Interviewer: The target is a Halomonas protein containing an antitoxin Xre/MbcA/ParS toxin-binding domain. Its sequence, possibly just one domain, is: MLLGVPEPTYRRWHKQPTAARLDVNQLERMSLILDIYKALQILLPRADAADAWLHRPNHNPLFAGQPPLDRLLSGLVQDLYVVRQHLADLA

The starting design is a 65-residue minibinder: QLPYGNSPDPNAPYAVVDTETGELVVSKKAREFAEEARSNGLPVVSRRLTRAERREVRAAARRRR

Predicted complex (target, then binder):
Amino acid sequence: MLLGVPEPTYRRWHKQPTAARLDVNQLERMSLILDIYKALQILLPRADAADAWLHRPNHNPLFAGQPPLDRLLSGLVQDLYVVRQHLADLA
Amino acid sequence: QLPYGNSPDPNAPYAVVDTETGELVVSKKAREFAEEARSNGLPVVSRRLTRAERREVRAAARRRR
Repeated sequence: MLLGVPEPTYRRWHKQPTAARLDVNQLERMSLILDIYKALQILLPRADAADAWLHRPNHNPLFAGQPPLDRLLSGLVQDLYVVRQHLADLA
Repeated sequence: QLPYGNSPDPNAPYAVVDTETGELVVSKKAREFAEEARSNGLPVVSRRLTRAERREVRAAARRRR
């Protein structure tokens, strides 16, 4: 192989989503995340406040002082379910 | 449906108020949510609705036809 091909496919690998095959569990997590965001828009007077809520550390035991976004990105569907139910109970 | 929470209770008088814009929403547990959010640095407070404000919220709900 001659010069000029050290990274012929590097950019294409980064363009291909690693989640090209979404399974039922990933779709369920996405649905729960959207429900959480919708509940925040019901609970907060301004739409961009939901983003702020997700990024700020939260002392509620559900979040243990971490941003709620970290809990949502943990990869555990049970965490998403608990957070959604918490917000639904408040709304 | 109102922009407020699931069921506006006449005896549940609180709203979450944005301190920067003055906009508000009413929800079932607005007081609890606003206090948590405020303690975590969001620009919100809870405020009890006046009797007139509660009447306006109820009237708006009835006029959604």

How does it sit?

Designer: The binder's first two strands lie against target Pro45, while its Asp18 and Glu20 form salt bridges with target Arg46. Binder Phe33 and Leu42 cover a hydrophobic patch around target Leu44 and Trp53, and binder Glu36 and Asn40 hydrogen-bond to the target's Arg56–Asn60 loop. All structures and binding changes here are computed predictions, not measurements.

Interviewer: Each trial is compared with the reference, the best design so far. Is Glu36→Gln bad news for binding?

Designer: Yes, predicted binding falls sharply. Glu36, on the binder's first helix, hydrogen-bonds to target Asn58 and Asn60; with glutamine, no reliable pose emerges. The two are similar in size, so those target amides may prefer a charged acceptor.

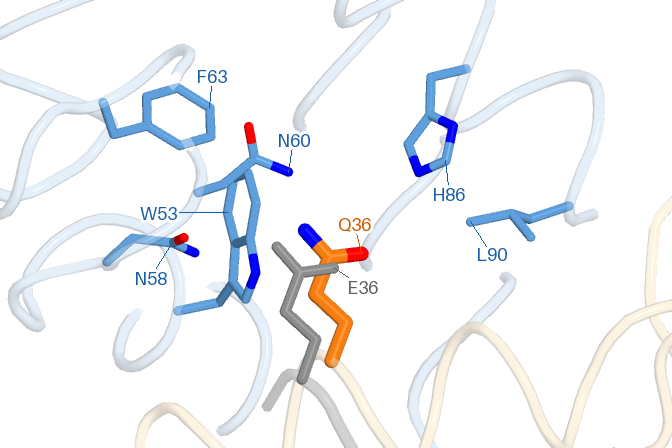
Glu36→Gln near target Asn58 and Asn60, with the old side chain gray, the new one orange and target residues blue. In every panel, a dashed line is a polar contact in that particular model; a bond that most other predictions lack is treated as absent in the text.

Interviewer: Which way does Leu42→Ala shift affinity?

Designer: Steeply downward, in the prediction. This binder loop leucine rests against target Leu44, Trp53 and Arg56, and the variant cannot be placed confidently. Alanine is probably too short to cover that surface.

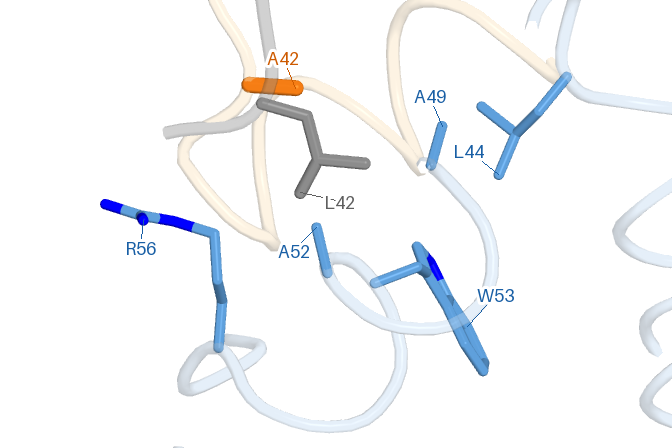
Leu42→Ala, laid onto the reference pose, near target Leu44, Trp53 and Arg56.

Interviewer: Does Glu20→Ala/Asn40→Pro enhance binding?

Designer: No, modelled binding is much weaker, with no dependable pose. Alanine cannot keep the salt bridge to target Arg46. Proline lacks the amide that bonds to target Asn58 and His59, and may distort the binder's helix. Either change could be responsible.

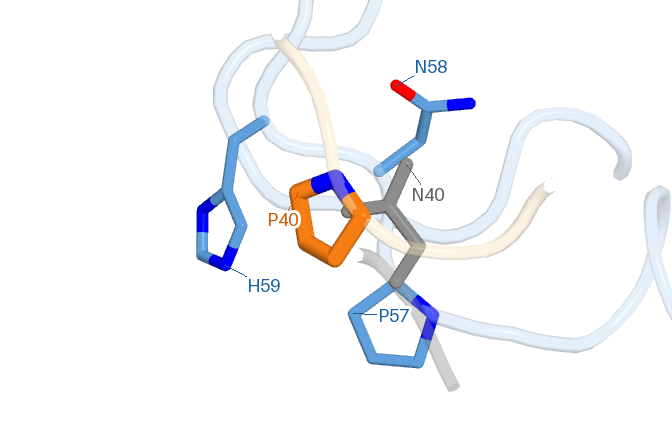
Asn40→Pro, laid onto the reference pose, near target Pro57, Asn58 and His59.

Interviewer: Assume Glu20→Ser/Glu36→Asp is introduced. Is binding predicted to drop?

Designer: Yes, greatly, and the pose becomes uncertain. Serine removes a charge facing target Arg46, while aspartate may be too short to reach target Asn58 and Asn60. This trial cannot separate the two effects.

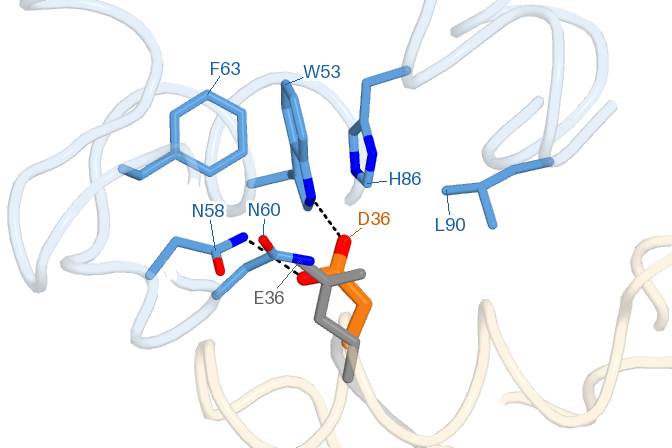
Glu36→Asp near target Asn58 and Asn60.

Interviewer: What is your verdict on Tyr4→Leu/Gly41→Glu: help, hindrance or neither?

Designer: A major predicted hindrance, leaving no convincing pose. The contacts don't explain it: binder Tyr4 has no consistent partner, and binder Gly41 only grazes target Arg56. Either change might disturb a loop's shape.

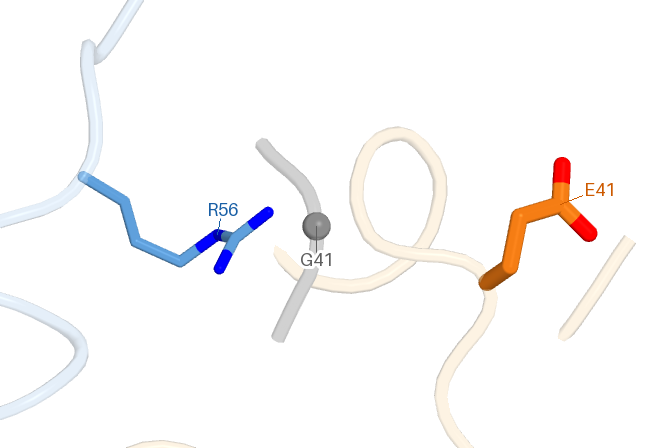
Gly41→Glu, laid onto the reference pose, near target Arg56.

Interviewer: True or false: with Phe33→His, the binder holds less well than the reference.

Designer: True, far less well in the model. Binder Phe33 nestles against target Leu43, Leu44, Trp53 and Leu90, whereas histidine yields no trustworthy placement. Its smaller, more polar ring probably suits that greasy patch poorly.

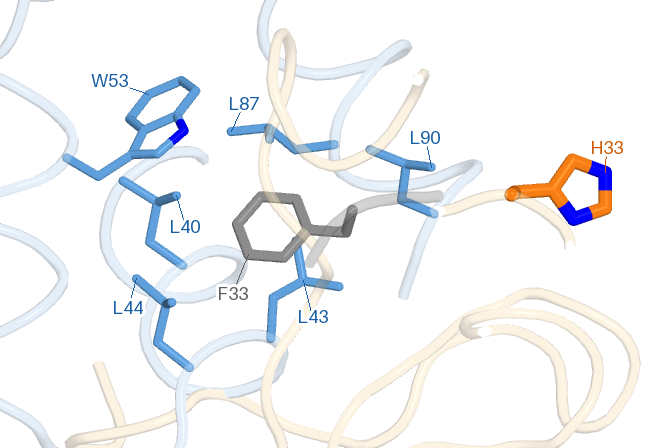
Phe33→His, laid onto the reference pose, near target Leu43, Leu44, Trp53 and Leu90.

Interviewer: Is Leu42→Phe bad news for binding?

Designer: No, it's good news: predicted binding improves, and this becomes the reference. Phenylalanine keeps contact with target Trp53 and Arg56 and trades Leu44 for Ala52, so its broad ring may cover this surface better. Elsewhere, binder Lys28 gains contact with target Leu90, while binder Asn40 loses its backbone hydrogen bond to target Arg56.

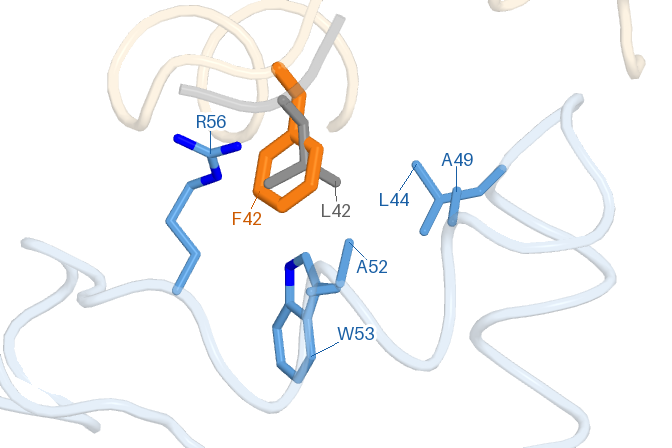
Leu42→Phe near target Ala52, Trp53 and Arg56.

Interviewer: In which direction does Val25→Asn/Ser46→Thr move affinity?

Designer: Upward, by the prediction, and both changes carry forward. Valine, on the binder's second strand, lies against target residues Ile42 through Pro45. Asparagine still touches Ile42 and Pro45, and adds hydrogen bonds to the target backbone at Gln41 and Ile42.

Binder Thr21 also meets target Arg46, and binder Lys28 gains backbone bonds with target Leu90 and Ala91 while losing contact with Asp89. Binder position 46 makes no lasting contact either way, so asparagine is the likelier contributor, though it isn't tested alone.

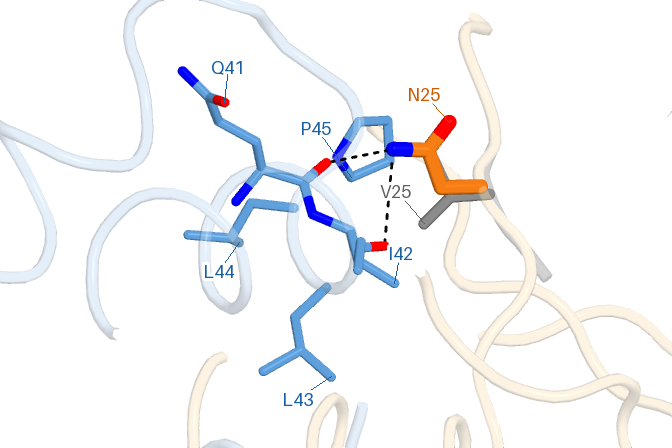
Val25→Asn near target Gln41, Ile42 and Pro45.

Interviewer: Does Asn25→Leu/Asn40→Tyr enhance binding?

Designer: No, computed binding is much reduced, and the pose is unresolved. Leucine cannot make asparagine's side-chain bonds to the backbone of target Gln41 and Ile42. Tyrosine may be too bulky beside target Asn58 and His59. Either loss could matter.

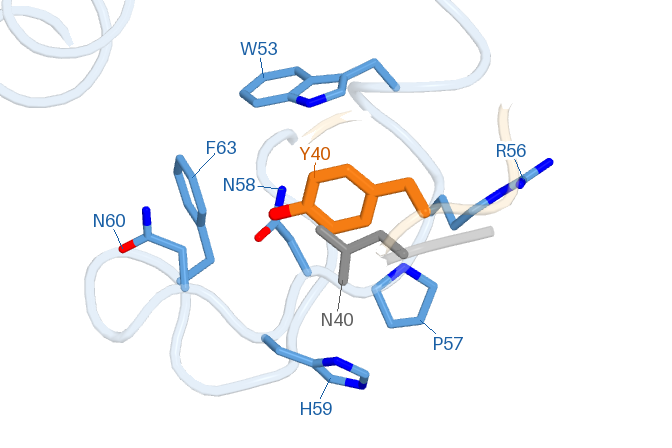
Asn40→Tyr, laid onto the reference pose, near target Asn58 and His59.

Interviewer: Suppose Val16→Phe is introduced. Is binding expected to drop?

Designer: Yes, substantially. Valine on the binder's first strand sits against target Pro45, and with phenylalanine no clear pose is found. There may be too little room for a ring.

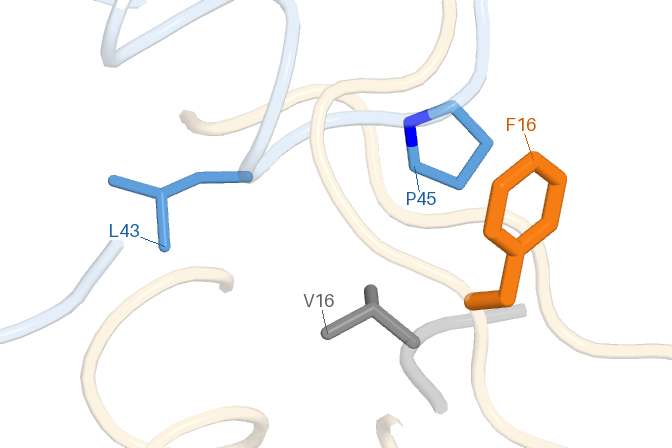
Val16→Phe, laid onto the reference pose, near target Leu43 and Pro45.

Interviewer: Is Asp9→Gly a help, a hindrance or neither?

Designer: A predicted help, so it joins the reference. The aspartate has no stable target contact, and glycine merely brushes target Ile42. However, binder Asn6 now touches target Gln41 and forms a backbone hydrogen bond with target Pro45. Glycine's flexibility may let this binder loop settle closer.

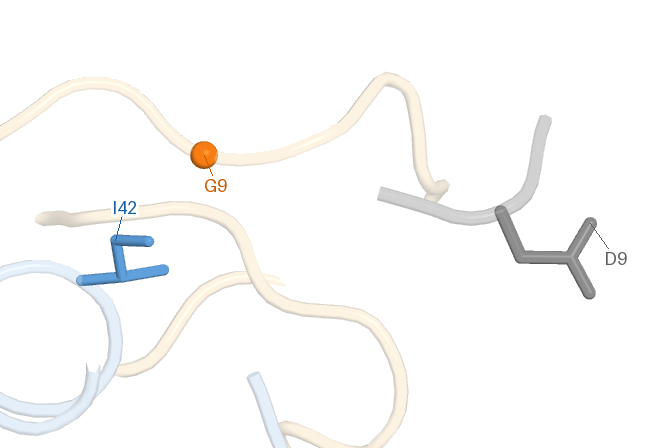
Asp9→Gly near target Ile42, with the old binder laid onto the new pose.

Interviewer: True or false: Phe42→Glu binds less well than the reference.

Designer: True, by a wide predicted margin. The ring's contacts with target Ala52, Trp53 and Arg56 disappear, and glutamate finds no steady partner. The pose shifts, costing binder Asn6 its new contacts and binder Glu20 its salt bridge. Despite the nearby arginine, this site seems to want nonpolar bulk.

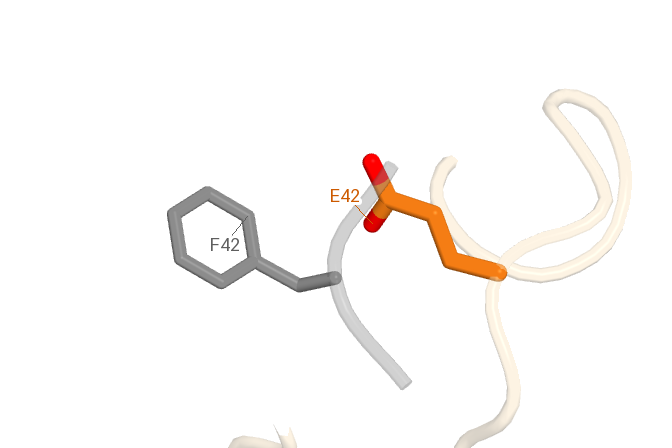
Phe42→Glu, with the old binder laid onto the new pose and no target residue close enough to draw.

Interviewer: Is Phe33→Tyr bad news for binding?

Designer: Yes, the modelled loss is large. In the reference, binder Phe33 contacts target Leu43, Leu44 and Leu90; tyrosine leaves the placement in doubt. Its added hydroxyl may crowd those leucines or be buried without a partner.

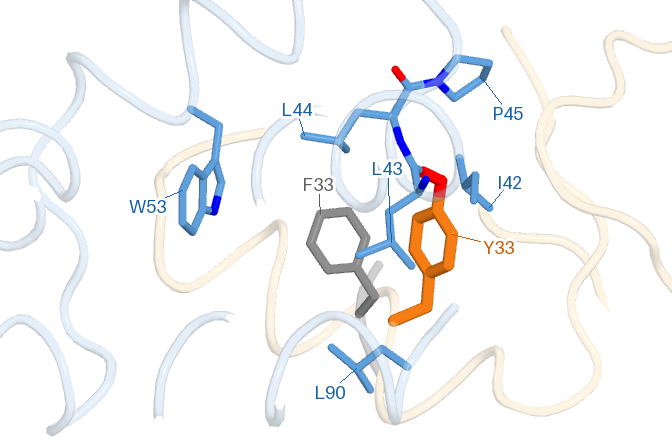
Phe33→Tyr near target Leu43, Leu44 and Leu90.

Interviewer: Where does Glu36→Arg send affinity?

Designer: Far downward, according to the model, with no credible pose. Arginine is longer, positive and a hydrogen-bond donor, so it probably cannot replace glutamate as an acceptor for target Asn58 and Asn60.

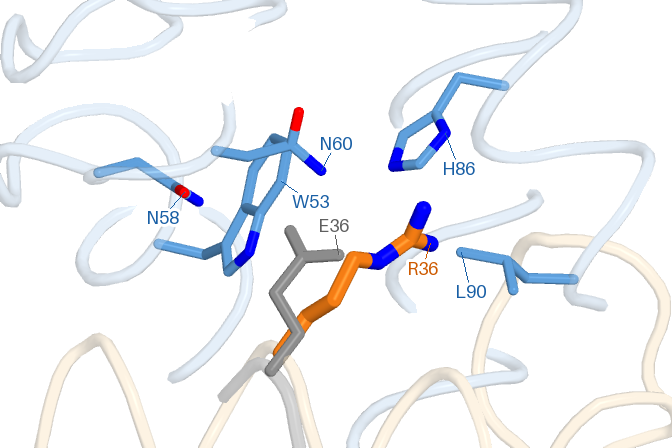
Glu36→Arg, laid onto the reference pose, near target Asn58 and Asn60.

Interviewer: Does Lys28→Phe/Glu36→Leu strengthen binding?

Designer: No, predicted binding weakens greatly, and no firm pose appears. Binder Lys28 bonds to the backbone of target Ala88, Leu90 and Ala91, an arrangement a ring could disrupt. Leucine cannot supply the bonds to target Asn58 and Asn60. Earlier trials make position 36 suspect, but both changes may contribute.

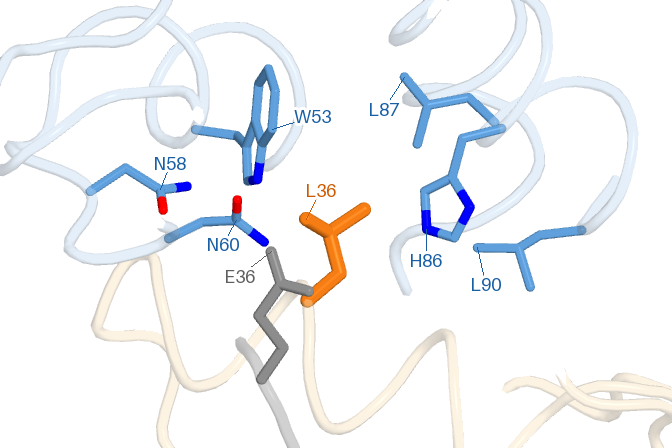
Glu36→Leu near target Asn58, Asn60 and Leu90.

Interviewer: Assume Phe33→Ile is made. Is binding predicted to drop?

Designer: Yes, sharply. Isoleucine keeps target Leu43 and Leu90 but misses Leu44. Binder Asn6 loses its contact with target Gln41 and its bond to Pro45, and binder Asn25 swaps a bond from target Gln41 to Leu43. New contacts, binder Glu23 with target Pro45 and binder Lys29 with target Asp89, apparently don't compensate. A branched side chain probably fills the patch less well than a flat ring.

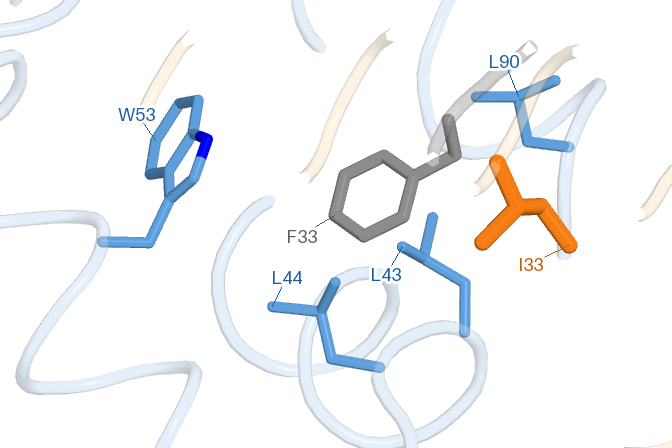
Phe33→Ile near target Leu43, Leu44 and Leu90.

Interviewer: Which design is best overall?

Designer: The one carrying Asp9→Gly/Val25→Asn/Leu42→Phe/Ser46→Thr. It is predicted to bind far better than the start, with a confidently modelled interface. Its sequence is: QLPYGNSPGPNAPYAVVDTETGELNVSKKAREFAEEARSNGFPVVTRRLTRAERREVRAAARRRR

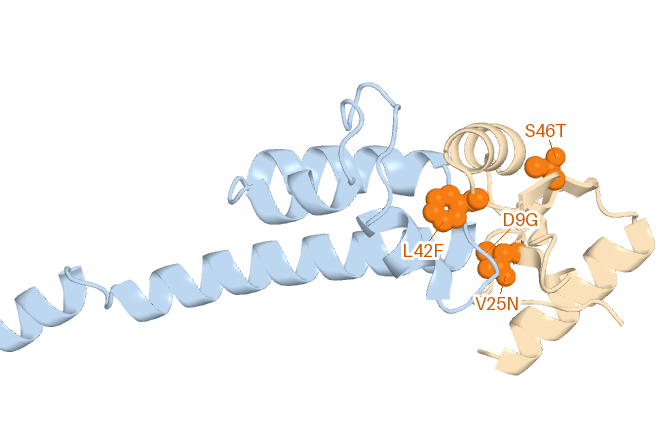
The final complex, with the target pale blue, the binder pale orange and side chains that differ from the start as orange spheres.

Interviewer: What does this target want from a binder?

Designer: The predictions favor phenylalanine at binder positions 33 and 42, the first against target Leu43, Leu44 and Leu90, the second against target Ala52, Trp53 and Arg56. Beside them, they favor glutamate at binder position 36, bonding to target Asn58 and Asn60. They also prefer a compact valine at 16 against target Pro45 and a flexible glycine at 9.

Paired changes give less direct support for the binder's hydrogen-bonding Asn25, Asn40 and Lys28, and for its Glu20, which joins Asp18 in pairing with target Arg46.

The predictions argue against histidine, tyrosine or isoleucine at binder position 33, a small or acidic residue at 42, a bulky ring at 16, and neutralizing or reversing the charge at 36. At 33 and 36, even close chemical relatives appear to be poor substitutes.